The target is a phage tail assembly protein from Pseudomonadota.

Target sequence: MVAKITKPAGADEDKKDLPAWLKPGDGFVDVVLSRALDLSGSKTTVLRVREVTVDDQLTVEEMKGSEARKEISLFANLCEVSPADIAKLPLRDYARLQASLGVFTD

Starting antibody Fv, numbered sequentially along each chain: VH: QVQLVQSGPEVKKPGTSMKISCKASGFTFTKYNIQWVRQARGQRLEWIGWIIPLTGNTNYAQKFQERVTITRDMSTSTAYMELSSLRSEDTAVYYCAALNLRIRAIEYWGQGTLVTVSS VL: DIQMTQSPSSLSASVGDRVTITCRASQSIDADLNWYQQKPGRAPKLLIYAANLLDSGVPSRFSGSGSGTDFTLTISSLQPEDFATYYCQQILYGPSTFGQGTKLEIK

Every structure and binding outcome here is computed, not measured.

Step 1. Effect on predicted affinity, heavy-chain N100D: strongly beneficial. Neither Asn nor Asp holds a steady target contact at this CDR-H3 position, though neighboring heavy-chain Leu101 now packs against target Ala99. The benefit may be indirect, through loop shape or charge. This design becomes the template.

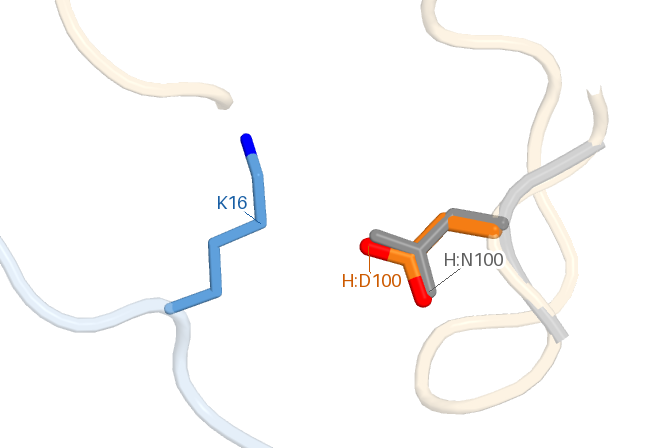
Heavy-chain N100D near target Lys16, with the old side chain gray, the new one orange and target residues blue. Throughout, dashed lines are the polar contacts of just the one model drawn; the description keeps to bonds found in a majority of the models.

Step 2. The binder receives light-chain Y93K, and predicted binding declines sharply. In CDR-L3, Tyr93 rests against target Leu91 and Arg92, while Lys makes no lasting contact. Trading a ring for a positive charge beside an arginine probably costs that packing. A new hydrogen bond from heavy-chain Arg102 to the target's Glu13 backbone doesn't compensate, so Tyr stays.

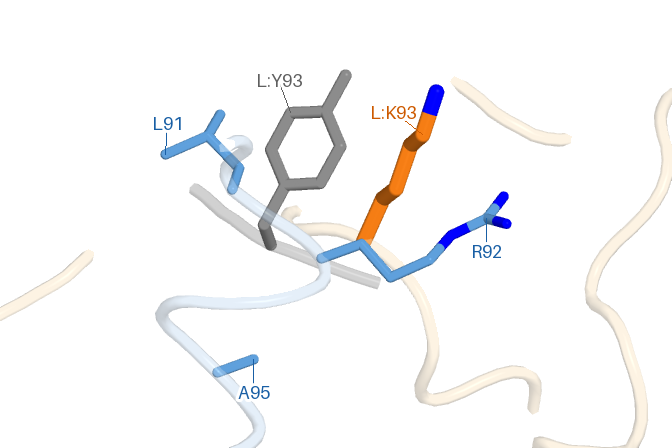
Light-chain Y93K with target Leu91, Arg92 and Ala95.

Step 3. For heavy-chain N57I plus I103T, the model expects binding to fall steeply. In the template, Asn57 in CDR-H2 lies against target Glu67 and Ala68 and hydrogen-bonds to Glu71, while Ile103 in CDR-H3 touches target Lys16. The variant has no reliable pose. Ile cannot make Asn's hydrogen bond, but either edit could be responsible, and both are dropped.

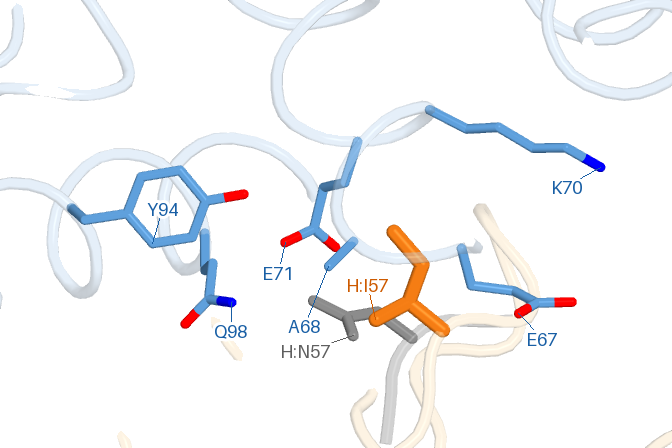
Heavy-chain N57I, laid onto the earlier pose, with target Glu67, Ala68 and Glu71 among the residues shown.

Step 4. Heavy-chain L101Q is flagged for a predicted affinity loss. Gln reaches the same target residues as Leu (Ala99, Leu101 and Gly102), but a polar amide presumably suits this nonpolar patch less well. Heavy-chain Arg102 gains a salt bridge to target Asp14, while light-chain Tyr93 loses its packing. The template keeps Leu.

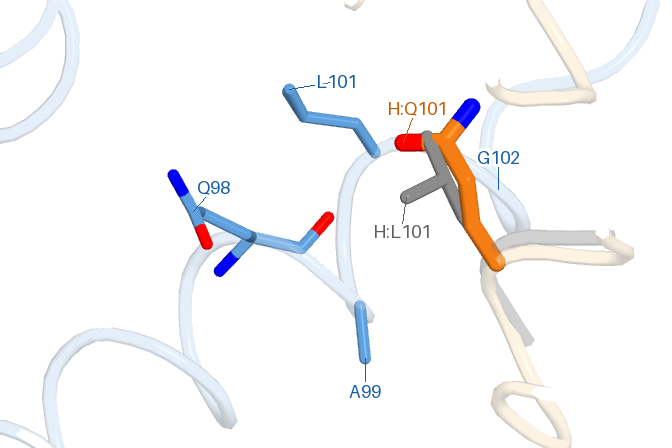
Heavy-chain L101Q with target Gln98, Ala99, Leu101 and Gly102.

Step 5. Heavy-chain T30V with light-chain L53R is predicted to leave the binder holding on about as tightly. Thr and Val in CDR-H1 both just graze target Leu101. In CDR-L2, Arg turns a glancing contact with target Asp17 into a salt bridge, while heavy-chain Lys31 loses touch with target Thr105. Neither edit is kept.

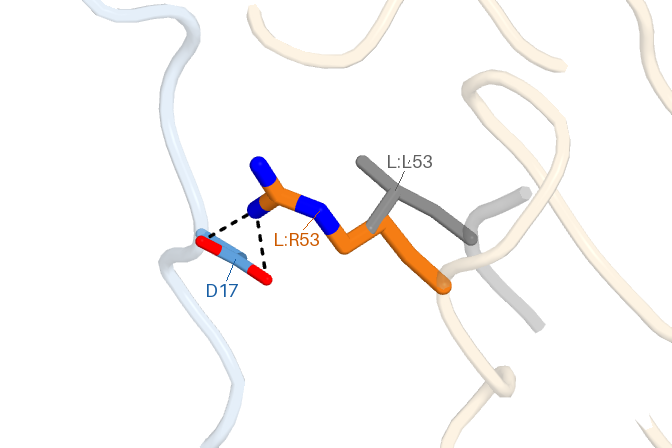
Light-chain L53R with target Asp17.

Step 6. The binder bearing heavy-chain K31I and L54T is expected to stick far worse than the template. Lys31 in CDR-H1 had packed against target Gly102 and Thr105, and Leu54 in CDR-H2 against target Gln57 and Leu101. Shorter, branched side chains may fail to reach these partners, but the pose is too uncertain to tell, and the edits can't be separated. Both are discarded.

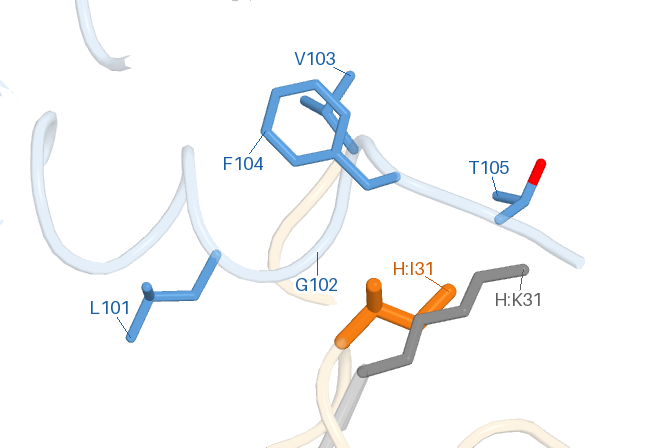
Heavy-chain K31I, laid onto the earlier pose, with target residues Leu101 through Thr105.

Step 7. Effect on affinity, light-chain S56D: essentially none expected. Ser in CDR-L2 only brushes target Asp14 and Lys16, whereas Asp forms a salt bridge with Lys16. That lysine already has acidic partners in the starting design, so another may add little. The template stands.

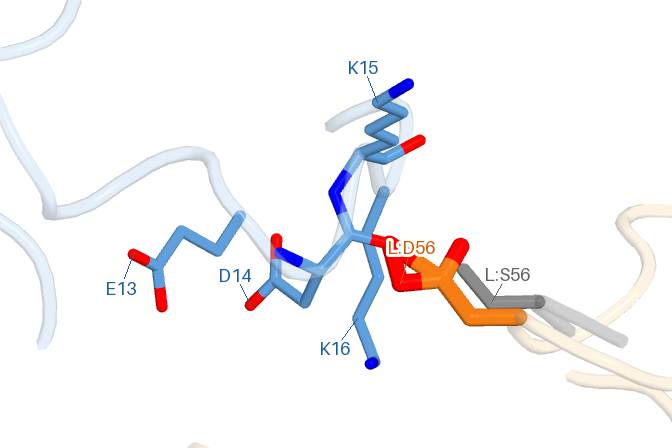
Light-chain S56D with target Glu13, Asp14, Lys15 and Lys16.

Step 8. The heavy chain receives G56R and L99I, and the predicted outcome is a decline. Arg in CDR-H2 forms a salt bridge with target Glu67, which Gly hardly reached. Position 99 in CDR-H3 has no steady contact either way, and light-chain Tyr93 loses its packing on target Arg92. Either edit might disturb its loop, and neither is retained.

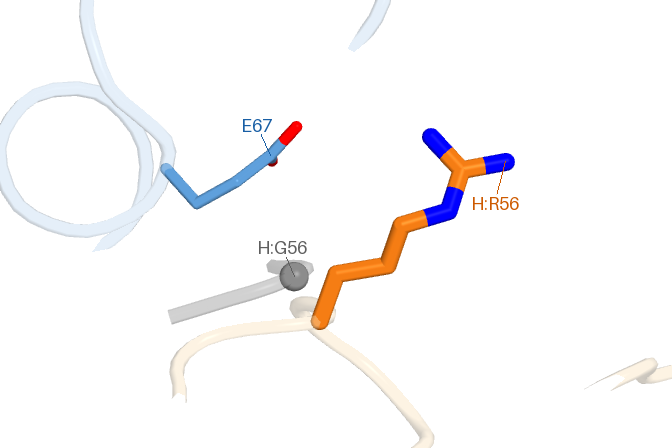
Heavy-chain G56R with target Glu67.

Step 9. For heavy-chain N33S, the model expects binding to rise. Neither side chain at this CDR-H1 position keeps a target contact, so the contacts don't explain the gain. Ser33 joins Asp100 in the template.

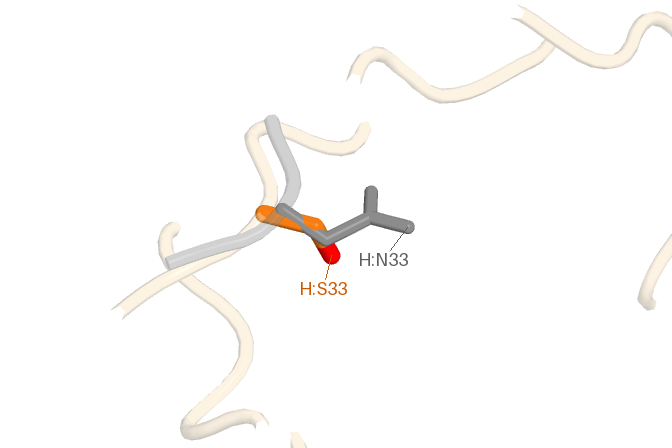
Heavy-chain N33S, with no target residue close enough to draw.

Step 10. Heavy-chain L54F is flagged as making little difference to predicted affinity. Leu packs against target Val52 and Gln57, and Phe keeps both while adding target Leu74. The site seems to accept a larger hydrophobe without rewarding it, so Leu stays.

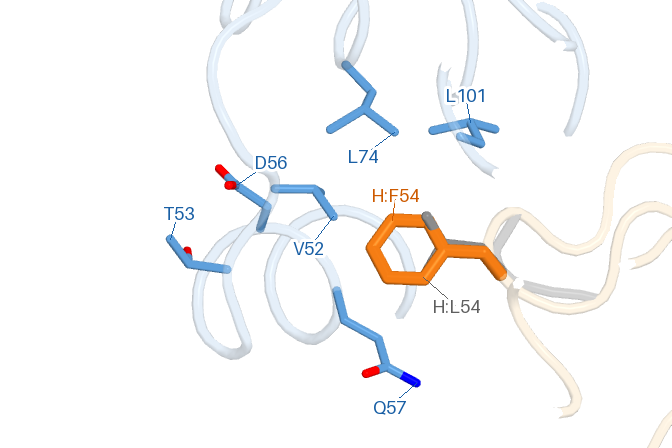
Heavy-chain L54F with target residues including Val52, Gln57 and Leu74.

Step 11. Heavy-chain I52R is predicted to leave the binder holding on much less tightly. Ile in CDR-H2 packs against target Gln98. Arg keeps that contact and adds a salt bridge to target Glu71, but its bulk and charge may be hard to accommodate where heavy-chain Thr55 and Asn57 already engage that glutamate. Ile remains.

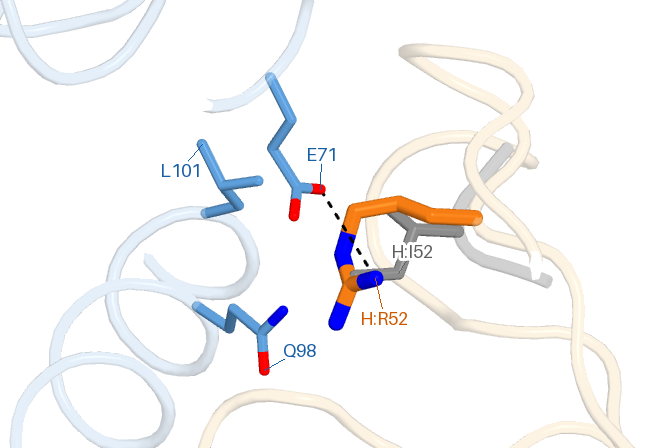
Heavy-chain I52R with target Glu71, Gln98 and Leu101.

Step 12. With heavy-chain R102K and light-chain I91V, the binder is expected to stick better than the template. Lys in CDR-H3 keeps Arg's packing on target Leu18, Gly102 and Val103, but gives up Leu22 and the Glu13 backbone hydrogen bond. Light-chain position 91 in CDR-L3 has no steady contact before or after. Heavy-chain Lys31 gains a hydrogen bond to the target's Phe104 backbone, while heavy-chain Leu101 loses target Gly102. The fit may shift favorably, though neither edit can be credited alone. Both enter the template.

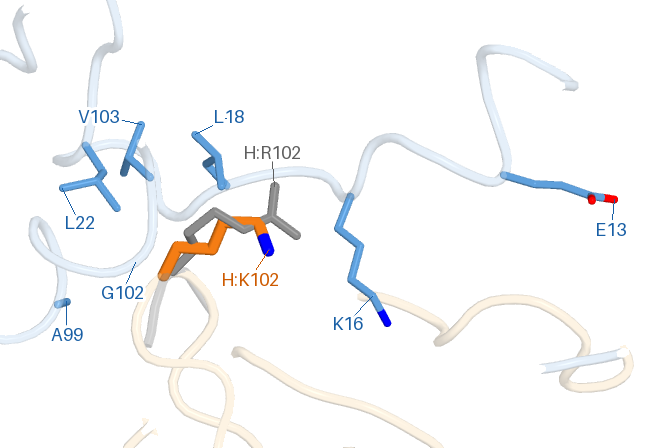
Heavy-chain R102K with target residues including Glu13, Leu18, Leu22, Gly102 and Val103.

Step 13. Effect on affinity, heavy-chain I52L plus Y108R: little or none expected. Leu gives up Ile's contact with target Gln98 and only skims target Glu71 and Leu101, but heavy-chain Trp50 now packs against Gln98, perhaps compensating. Position 108 in CDR-H3 makes no steady contact as Tyr or Arg. The template is unchanged.

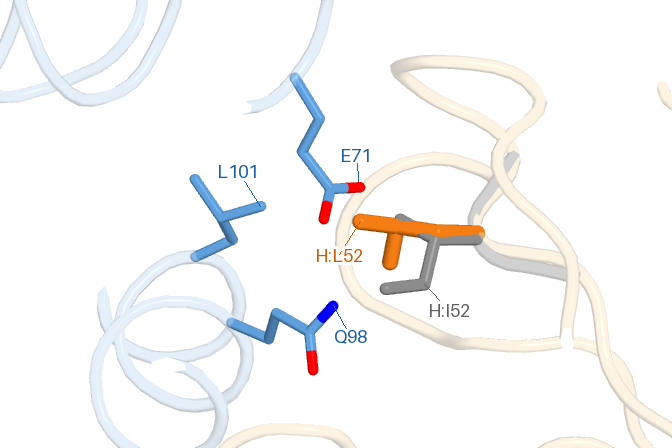
Heavy-chain I52L with target Glu71, Gln98 and Leu101.

Step 14. The binder receives heavy-chain N57D, and predicted binding drops sharply. Asp still touches target Ala68 and Glu71, but loses Glu67 and the hydrogen bond to Glu71. Heavy-chain Leu54 also loses target Leu74. Replacing a hydrogen-bond donor with a negative charge beside a glutamate is the likely problem, so Asn stays.

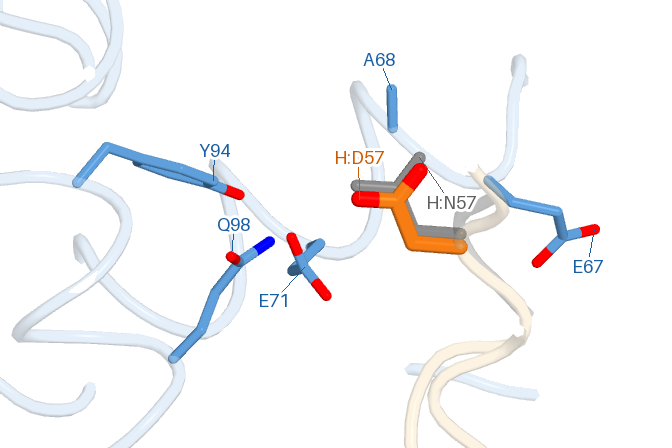
Heavy-chain N57D with target Glu67, Ala68, Glu71, Tyr94 and Gln98.

Step 15. For light-chain S28I, the model expects binding to hold about level. Both side chains merely graze target Arg92 from CDR-L1, probably too distantly for extra hydrophobic surface to matter. The edit is not kept.

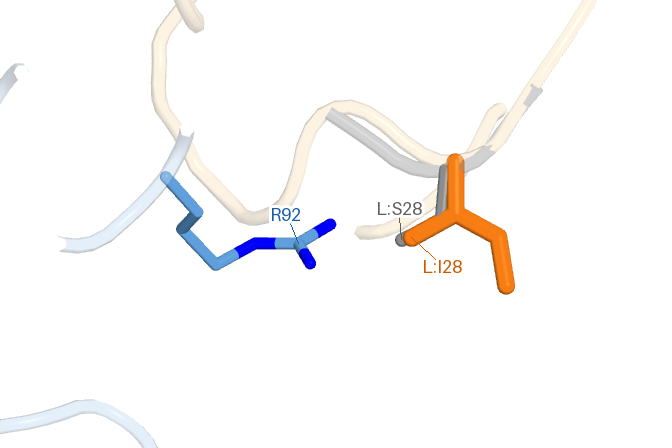
Light-chain S28I with target Arg92.

Step 16. Heavy-chain L101I with light-chain Y93L is flagged for a large predicted affinity loss. Ile shifts the heavy-chain contact from target Ala99 to target Leu101 and Gly102, while light-chain Leu93 keeps Tyr's partners, Leu91 and Arg92. Heavy-chain Lys31 trades its Phe104 backbone bond for a salt bridge to target Asp106, and heavy-chain Leu54 loses target Val52 and Leu74. Either altered shape could be unsettling the fit, and both edits are dropped.

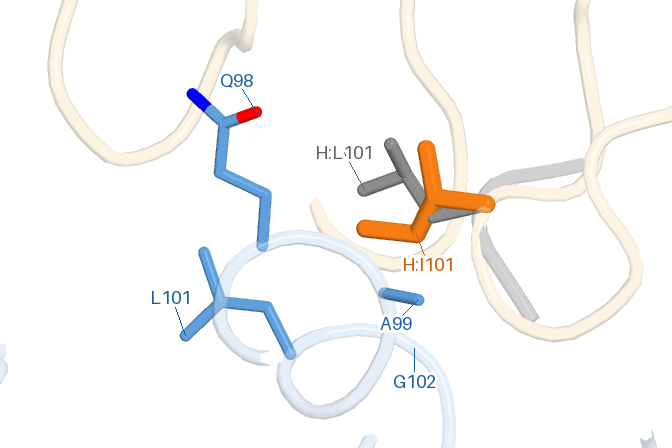
Heavy-chain L101I with target Gln98, Ala99, Leu101 and Gly102.

The best design comes from step 12 and carries heavy-chain N33S, N100D and R102K plus light-chain I91V. It has a confidently modeled interface and is predicted to bind far better than the starting Fv.

Final sequence: VH: QVQLVQSGPEVKKPGTSMKISCKASGFTFTKYSIQWVRQARGQRLEWIGWIIPLTGNTNYAQKFQERVTITRDMSTSTAYMELSSLRSEDTAVYYCAALDLKIRAIEYWGQGTLVTVSS VL: DIQMTQSPSSLSASVGDRVTITCRASQSIDADLNWYQQKPGRAPKLLIYAANLLDSGVPSRFSGSGSGTDFTLTISSLQPEDFATYYCQQVLYGPSTFGQGTKLEIK

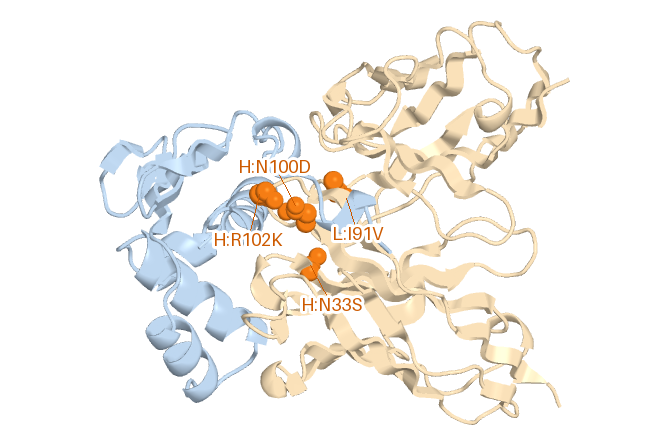
The final complex, with the target pale blue, the binder pale orange and side chains that differ from the start as orange spheres.

On the heavy chain, the predictions favor a neutral hydrogen-bond donor, Asn57, alongside Thr55 at target Glu71. They favor aliphatic residues at 52 and 101, by target Gln98 and Ala99, and Leu or Phe at 54, by target Val52 and Gln57. Lys31 and Lys102 supply long side chains around target Gly102. On the light chain, Tyr93 is preferred against target Leu91 and Arg92. The salt bridges from light-chain Asp30 to target Arg92, and from light-chain Asp55 and heavy-chain Glu107 to target Lys16, persist but go untested. Heavy-chain Asp100 and Ser33 help without steady target contact, so such positions deserve attention too.

The predictions argue against Asp at heavy-chain 57, Arg at heavy-chain 52, Gln at heavy-chain 101 and Lys at light-chain 93. They also give little reason to chase extra salt bridges, since no variant that adds one improves on its template.